The starting design was an antibody Fv, modelled against a stress-response A/B barrel domain-containing protein from Xylariales. Its light chain (LC) lay mainly across charged helices of the target, while its heavy chain (HC) reached from that helical surface to a neighbouring strand.

Target sequence: MPLVRTGLLAIPDAEKQEKAINAFTTIKDKAVKNGAPYILSSKAAKCTVASDKPGCGVTWTVVYMLSFASKEDEQYCTKEDPVIKELREKAGVIEAAGYISVVADI

Starting Fv: VH: QVQLVQSGAEVKKPGSSVKVSCKASGGIFIFLGVSWVRQAPGQGLEWMGSIDLMEETINYAQKFQGRVTITADESTSTAYMELSSLRSEDTAVYYCARSAFNIFSHWGQGTLVTVSS VL: DIQMTQSPSSVSASVGDRVTITCRASQGIEYRLNWYQQKPGKAPKLLIYAADELESGVPSRFSGSGSGTDFTLTISSLQPEDFATYYCQQWYDGVTFGQGTKVEIK

Predicted structure:
């Protein structure tokens, strides 16, 4: 069962949304661990809030999903991978008013 | 839209302390972090320190280590900077800034602190 | 501490001119360099982050380039509202600002 990390970003600027979407969509092809790819799937898209109960009031605008073979690989991605670090520092994440991410076996 | 509003100007005597507040509105305020930067009259920008609320870390510039304390109260969306043992050369405008990775994306209006005897 | 040296200290230019400001780090800082604009009596405003990423709402006449130790801010066609002091700032290790470059309109 792959481990899936799903995140929401509240990026108000449309051009920065597109930068974030492109970055998260292509990251599978750029990120390596010990010289080999380790992200099984990487996807991102614009989103709109379909339901917000009891209501947090955040306007979420971008969703991304990354898949991993193990918790160790997900932790490396989150904590260690310099490609991911650069993505966070350069993409539209700096513009975000907030973010939330979750990890699950699916 | 994020707005940062700082406490008002202060006049202080040498040897005392000052505590400047920085309140945000408009969303998840200081979620990523808050930094403090000062500017003496006619001078450039000088970083004092940063609090990163996501990583739960505080970093101070070496020059201010031991004199500056940076804190945040997430329940009130307010950050604080306290500078102790004030001297005349601490006369400056003190800015707070919302920061991610020490990229200062939004700045408060500044707080003039005047230290005089 | 990483020292940041800006050149020139000041420049006087006409509307429509191309203005180039440079910033040199005392050691390699990769892409971790920002540019700010400050007008008299106002807080600084972020223009460029991570060497070449344009902040939301900043006019496209501003651009940044460089990596490692040498960085450049370019204003492709100077406008009257661009009269200000410009600062570079590294975030590779702690934070340091350049000493500033004052741009004056002839």
């Amino acid at each position: 069962m792959p481990l899936v990390r799903t995140g929401l970003l509240a990026i108000p600027d449309a051009e920065k949304q597109e930068k974030a979407i492109n970055a998260f969509t292509t990251i599978k092809d750029k990120a390596v661990k010990n010289g080999a790819p380790y992200i099984l799937s990487s996807k991102a898209a614009k989103c709109t809030v379909a339901s917000d109960k009891p209501g947090c009031g955040v306007t979420w605008t971008v969703v991304y999903m990354l898949s991993f073979a193990s918790k160790e690989d997900e932790q490396y991605c989150t904590k260690e991978d310099p490609v991911i670090k650069e993505l966070r520092e350069k993409a539209g994440v700096i513009e975000a008013a907030g973010y939330i991410s979750v990890v699950a076996d699916i | 839209q994020v707005q940062l509003v700082q406490s008002g100007a202060e006049v202080k005597k040498p040897g005392s302390s000052v505590k400047v507040s920085c309140k945000a509105s408009g969303g998840i305020f200081i979620f990523l972090g808050v930094s403090w930067v000062r500017q003496a009259p006619g001078q450039g920008l000088e970083w004092m320190g940063s609090i990163d609320l996501m990583e739960e870390t505080i970093n101070y510039a070496q020059k201010f280590q031991g004199r500056v304390t940076i804190t945040a109260d997430e329940s009130t969306s307010t950050a604080y900077m306290e500078l102790s043992s004030l001297r005349s050369e601490d006369t400056a405008v003190y800015y707070c800034a919302r920061s991610a990775f020490n990229i200062f994306s939004h700045w408060g209006q500044g707080t003039l602190v005047t230290v005089s005897s | 501490d990483i020292q940041m040296t800006q050149s020139p200290s000041s420049v006087s230019a006409s509307v429509g001119d191309r203005v180039t400001i440079t910033c040199r780090a005392s050691q390699g800082i990769e892409y971790r360099l920002n540019w700010y604009q400050q007008k008299p009596g106002k807080a600084p405003k972020l223009l460029i982050y991570a060497a070449d990423e344009l902040e939301s709402g900043v006019p496209s006449r501003f651009s940044g380039s460089g990596s490692g130790t040498d960085f450049t801010l370019t204003i492709s066609s100077l406008q009257p509202e661009d009269f200000a002091t410009y600062y570079c700032q590294q975030w590779y290790d702690g934070v340091t600002f350049g000493q500033g470059t004052k741009v004056e309109i002839k």

Residues are numbered sequentially along each chain. HC Ile103 and LC Tyr49 met at target Ile94, with HC Phe101 and LC Tyr31, Arg32 and Trp91 gathered around target Glu89. On one flank, CDR-L2 reached target Asp13, Lys16 and Lys19; on the other, CDR-H1 touched target Val58 and Tyr99. All structures and binding outcomes here were computed, and none was measured.

## Mutant 1: HC Ile28Lys + LC Glu53Tyr

HC Ile28 rested against target Val58, while LC Glu53 formed a salt bridge with target Lys19 and leaned on Lys90. Compared with the starting design, the pair of mutations was predicted to reduce affinity sharply.

No reliable pose emerged, and both were dropped. Putting a charge at a hydrophobic contact and removing a salt bridge were both plausible costs, but their effects could not be separated.

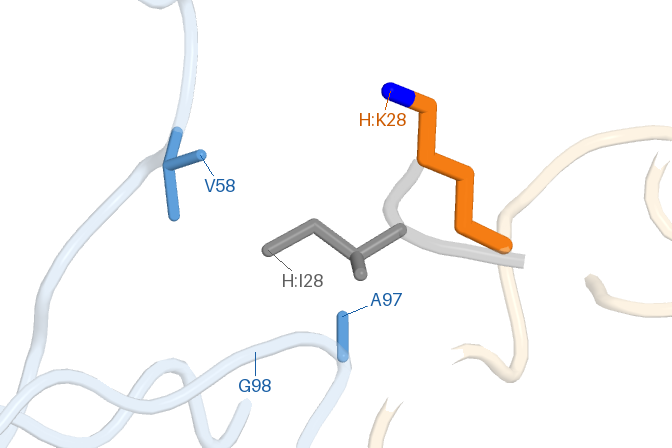
HC Ile28Lys near target Val58, Ala97 and Gly98, with the old side chain in gray, the new one in orange and target residues in blue. These views use one predicted model apiece and draw its polar contacts as dashes; the description keeps to bonds found in a majority of the models.

## Mutant 2: HC Phe31Met + LC Ser56Leu

HC Phe31 lay against target Tyr99, and LC Ser56 touched target Asp13 and hydrogen-bonded to Glu95. With these mutations included, the binder was expected to fall far short of the current lead, still the starting design.

This mutant could not be placed with confidence either. Losing an aromatic contact, a hydrogen-bonding hydroxyl or both may have been responsible.

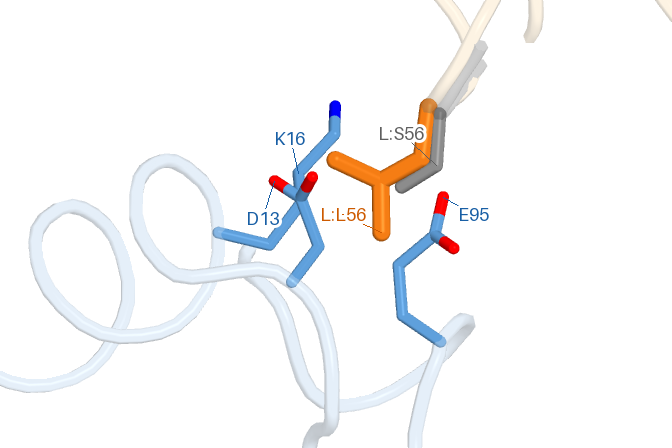
LC Ser56Leu, laid onto the earlier design's pose, beside target Asp13, Lys16 and Glu95.

## Mutant 3: HC Leu32Phe

HC Leu32, in CDR-H1, only grazed target Ala96. The phenylalanine mutant behaved as an improved binder in the prediction and became the current lead.

The new ring settled against target Ala97 and Gly98. Such small residues leave a strand's surface accessible, and the larger, flatter side chain probably covered space that leucine could not.

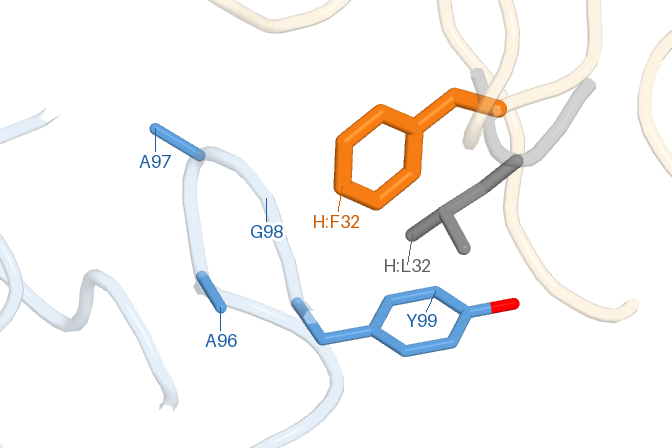
HC Leu32Phe with target Ala96, Ala97, Gly98 and Tyr99.

## Mutant 4: LC Tyr31Ile

LC Tyr31, in CDR-L1, lay across target Glu86, Glu89 and Lys90 and hydrogen-bonded to Glu89. Isoleucine was predicted to reduce affinity relative to the current lead.

It merely brushed target Glu89. Target Lys90 gained a hydrogen bond to the LC Ala50 backbone and a salt bridge with LC Glu53, but these apparently did not make up for tyrosine's broad ring and hydroxyl.

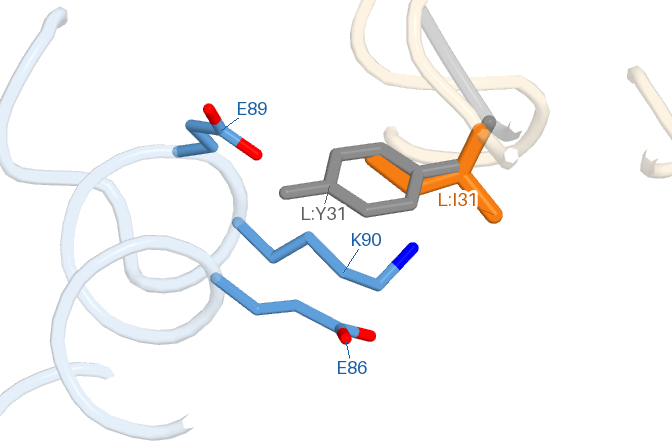
LC Tyr31Ile with target Glu86, Glu89 and Lys90.

## Mutant 5: HC Arg98Ile

HC Arg98, in CDR-H3, donated a hydrogen bond to the backbone of target Ala96. With isoleucine there, the binder was expected to underperform the current lead.

The shorter, nonpolar side chain found no stable contact. HC Ile28 also lost its hold on target Trp60 and Ala97, and HC Phe31 left target Tyr99, suggesting that arginine helped keep CDR-H1 seated.

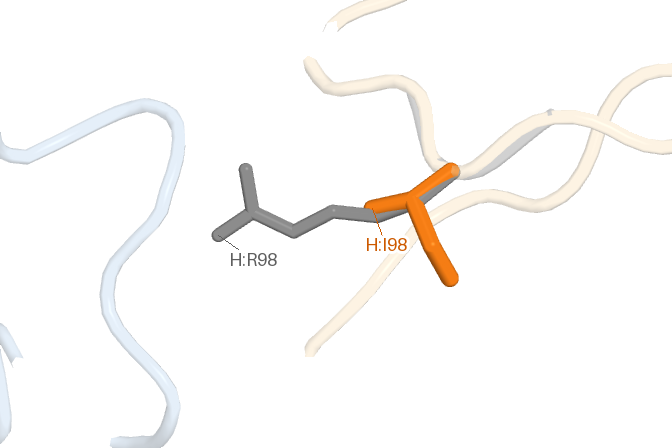
HC Arg98Ile, with the old binder laid onto the new pose and no target residue close enough to draw.

## Mutant 6: HC Met54Leu + LC Trp91His

In the current lead, HC Met54 of CDR-H2 skimmed target Tyr99, and LC Trp91 of CDR-L3 pressed on target Glu89. The double mutant was modelled as a better binder, and both mutations were carried forward.

HC Leu54 and Phe32 now both packed against target Tyr99, whereas LC His91 hardly reached Glu89. HC Ile28 and Phe32 lost contacts with target Ala97. Closer packing around the target tyrosine may have outweighed the losses, though neither mutation was tested alone.

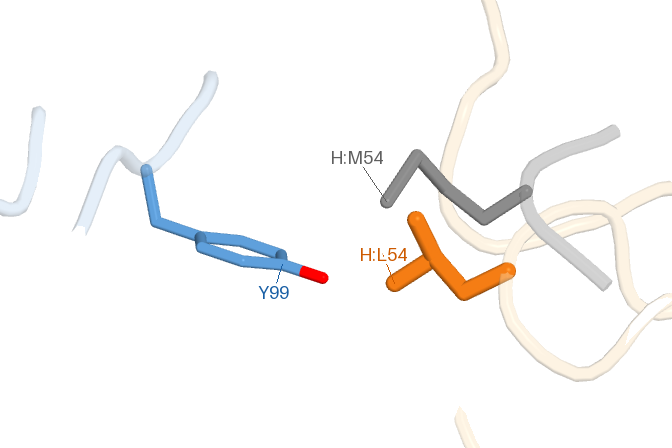
HC Met54Leu beside target Tyr99.

## Mutant 7: HC Phe101Trp + LC Ser56Arg

HC Phe101, in CDR-H3, contacted target Arg88, Glu89 and Ile94. LC Ser56 touched target Asp13 and bonded to Glu95 through both backbone and side chain. Together, the mutations were predicted to weaken binding greatly against the current lead.

Tryptophan retained only target Arg88, while arginine lay against target Pro12 and Asp13 without the hydrogen bonds to Glu95. Both larger side chains seemed to fit poorly, and either could have driven the loss.

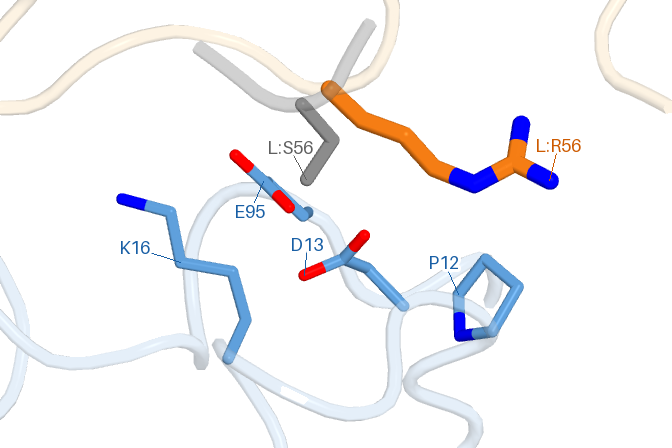
LC Ser56Arg with target Pro12, Asp13, Lys16 and Glu95.

## Mutant 8: LC Tyr49Val

LC Tyr49, a framework residue, hydrogen-bonded to target Lys16 and Glu95 and covered Ile94 and Glu95. Carrying valine instead, the binder was expected to trail the current lead by a wide margin.

Valine made only glancing contact with target Glu89 and Ile94. It was probably too short to replace the ring, and its side chain could form no hydrogen bonds.

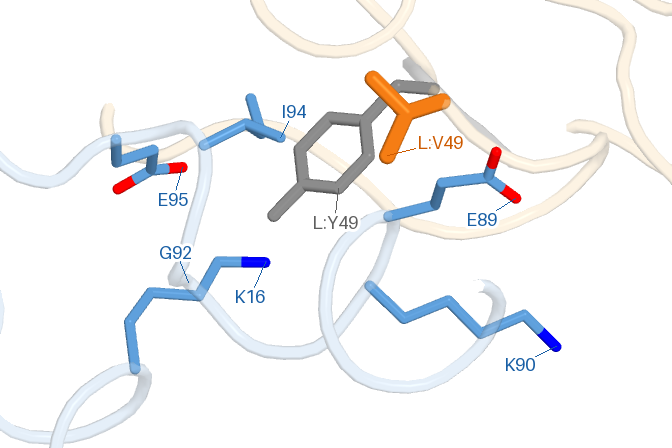
LC Tyr49Val among target Lys16, Glu89, Ile94 and Glu95.

## Mutant 9: LC Tyr31His

Histidine replaced the LC tyrosine that spanned target Glu86, Glu89 and Lys90. The mutant came out as a weaker predicted binder than the current lead.

It kept the hydrogen bond to target Glu89 and the packing against Glu86 and Lys90, but no longer packed against Glu89. HC Phe32 also shifted from target Tyr99 to Ala97. A hydrogen bond from a smaller ring was apparently not enough.

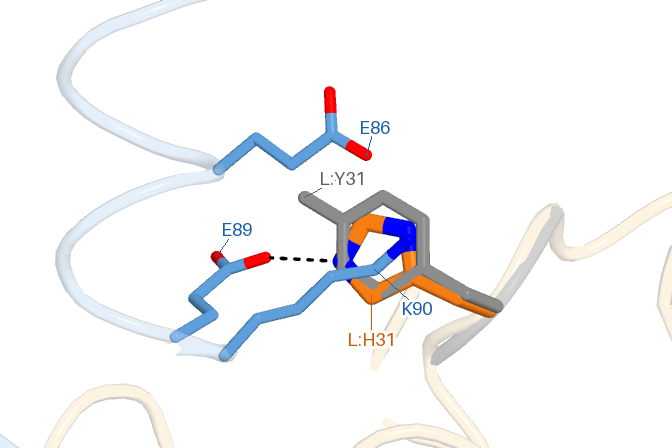
LC Tyr31His with target Glu86, Glu89 and Lys90.

## Mutant 10: HC Ala100Tyr + LC Glu55Arg

HC Ala100, in CDR-H3, touched target Ile94, while LC Glu55, in CDR-L2, sat against the like-charged target Glu95. The pair was predicted to leave affinity about unchanged, so the current lead stayed.

Tyrosine spread over target Arg88, Val93 and Ile94, but HC Phe101 gave up target Ile94 and picked up Lys85. Arginine removed the like-charge pairing yet scarcely touched target Glu95. Gains and losses may have cancelled.

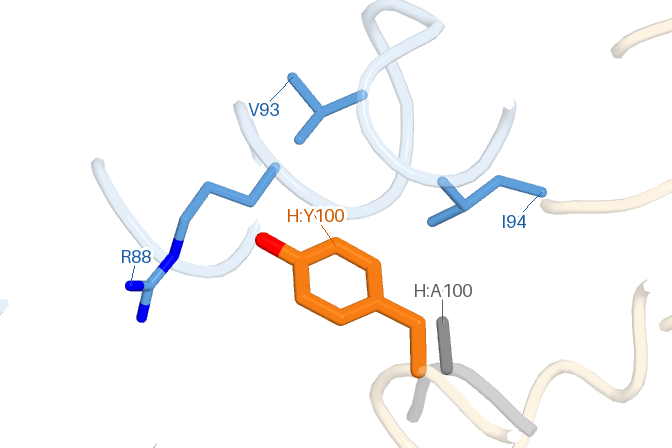
HC Ala100Tyr with target Arg88, Val93 and Ile94.

## Mutant 11: HC Ile103Leu

HC Ile103, in CDR-H3, made a hydrophobic contact with target Ile94. With leucine in its place, the binder was expected to perform far worse than the current lead.

There was no trustworthy pose to explain why. Since the two side chains differ only in branching, the result suggested a need for a precise shape, either against the target or within the loop.

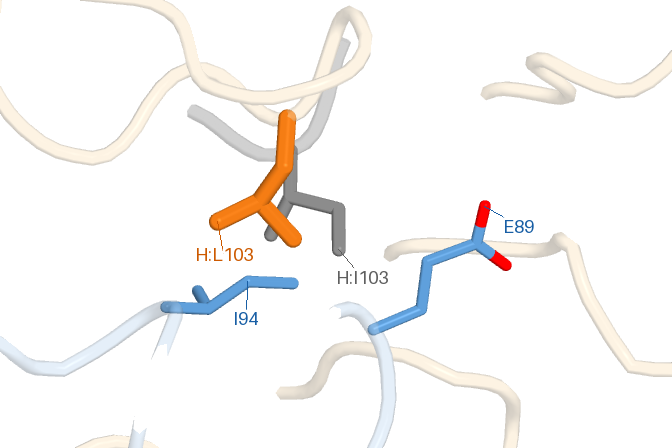
HC Ile103Leu near target Glu89 and Ile94.

## Mutant 12: LC Tyr49Phe + LC Leu54Ser

LC Tyr49 hydrogen-bonded to target Lys16 and Glu95, and LC Leu54 bonded to that same lysine through its backbone. The double mutant was modelled as a severely compromised binder next to the current lead.

Serine preserved the backbone bond. Phenylalanine still met target Ile94 but lost tyrosine's hydrogen bonds and its packing against Glu95. The missing hydroxyl was the likelier cause, although serine could also have unsettled CDR-L2.

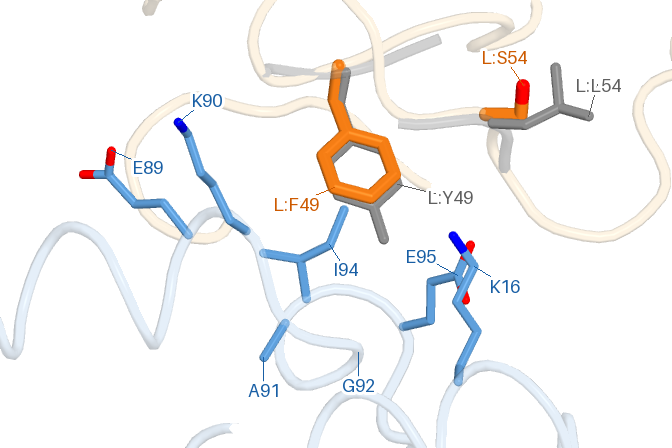
LC Tyr49Phe + LC Leu54Ser with target residues including Lys16, Ile94 and Glu95.

## Mutant 13: LC Glu53Gln

LC Glu53 lay against target Lys19 and formed a salt bridge with it. Compared with the current lead, glutamine was predicted to cause a large drop in affinity.

It hydrogen-bonded to target Lys19 and touched Lys90, but a neutral amide cannot form a salt bridge. With size nearly unchanged, negative charge appeared to be what this lysine-rich patch favored.

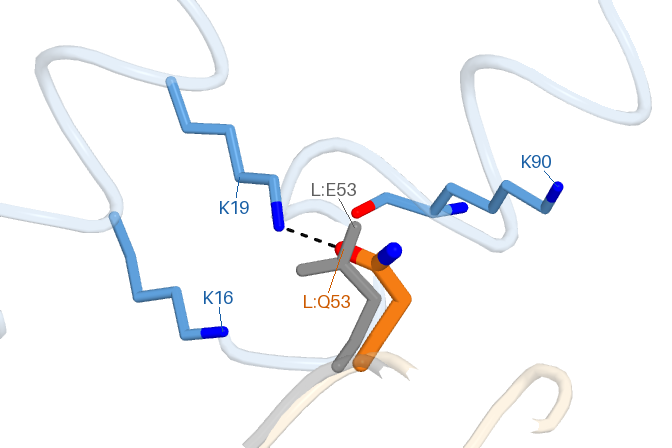
LC Glu53Gln with target Lys16, Lys19 and Lys90.

## Mutant 14: LC Glu55Lys

This mutation reversed the charge of LC Glu55, which still sat against target Glu95. With lysine included, the binder was expected to outbind the current lead, and it took over that role.

Lysine only brushed target Lys16 and Glu95, while LC Glu53 gained a salt bridge to target Lys16. HC Phe32 and Leu54 lost their packing against target Tyr99. Relief of repulsion and the neighbouring salt bridge probably explained the gain. Arginine may have offered similar relief in mutant 10, masked by its partner mutation.

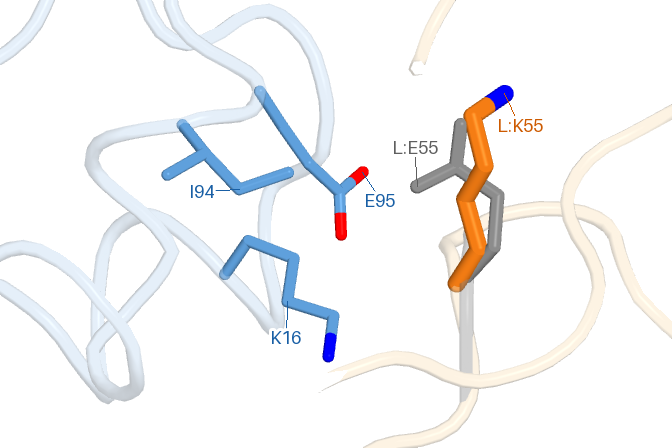
LC Glu55Lys with target Lys16, Ile94 and Glu95.

## Mutant 15: HC Ile28Pro + LC Lys55Gln

HC Ile28 contacted target Val58, Trp60 and Gly98 and shared a backbone hydrogen bond with Ala97. LC Lys55 lightly touched target Lys16 and Glu95. In the prediction, the double mutant was roughly equivalent to the current lead, which was retained.

Proline, lacking a backbone NH, kept only target Val58, while glutamine settled against target Glu95. The effects may have offset each other, or LC position 55 may simply have needed to avoid a negative charge.

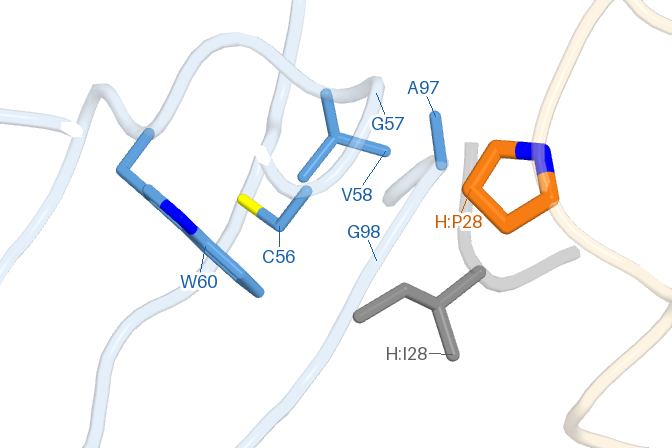
HC Ile28Pro with target residues including Val58, Trp60, Ala97 and Gly98.

## Mutant 16: LC Tyr31Val

LC Tyr31 still covered target Glu86, Glu89 and Lys90, with its hydrogen bond to Glu89. Valine was predicted to lower affinity relative to the current lead.

It just reached target Lys90, and HC Phe31 lost contact with target Gly98. Like isoleucine and histidine, valine probably covered too little of the helix.

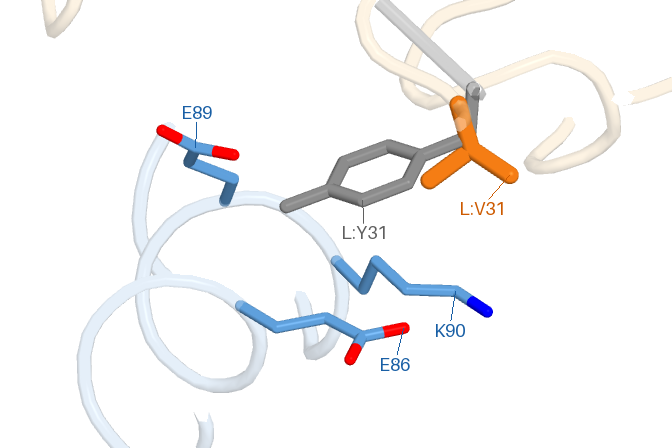
LC Tyr31Val with target Glu86, Glu89 and Lys90.

## The resulting design

The best design was mutant 14, carrying HC Leu32Phe + HC Met54Leu + LC Glu55Lys + LC Trp91His. It had a confidently modelled interface and was predicted to bind far better than the start.

Final Fv: VH: QVQLVQSGAEVKKPGSSVKVSCKASGGIFIFFGVSWVRQAPGQGLEWMGSIDLLEETINYAQKFQGRVTITADESTSTAYMELSSLRSEDTAVYYCARSAFNIFSHWGQGTLVTVSS VL: DIQMTQSPSSVSASVGDRVTITCRASQGIEYRLNWYQQKPGKAPKLLIYAADELKSGVPSRFSGSGSGTDFTLTISSLQPEDFATYYCQQHYDGVTFGQGTKVEIK

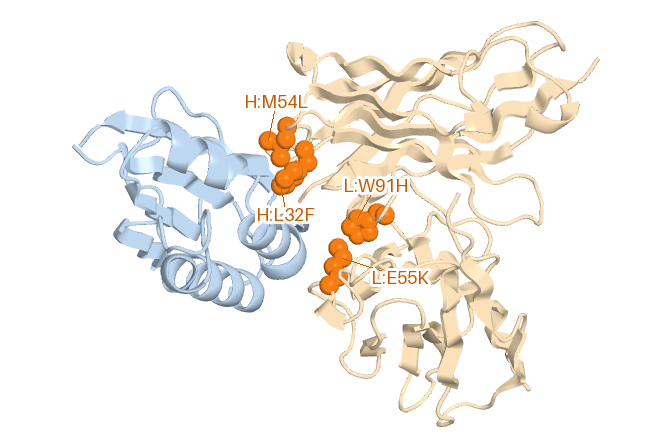
The final complex, with the target in pale blue, the binder in pale orange and side chains that differ from the start as orange spheres.

## What this target wants

The predictions favored closely fitted hydrophobic packing around target Ile94, with isoleucine at HC 103, phenylalanine at HC 101 and tyrosine at LC 49, which also hydrogen-bonded to target Glu95. Phenylalanine was preferred to leucine at HC 32, and in the final model it too met target Ile94. HC Leu54 and LC His91 were supported only as a pair.

Around that core, the models favored tyrosine at LC 31 to span the helix at target Glu89, arginine at HC 98 to reach the target backbone, and glutamate at LC 53 to pair with target Lys16 and Lys19. Near target Glu95, they preferred lysine to glutamate at LC 55 and appeared to favor a small hydrogen-bonding serine at LC 56, although that serine, like HC Phe101, was changed only in double mutants.

The predictions argued against shrinking the contact tyrosines, neutralizing LC Glu53 or leaving an acid at LC 55. Even conservative swaps, such as leucine for HC Ile103, could carry a large predicted cost.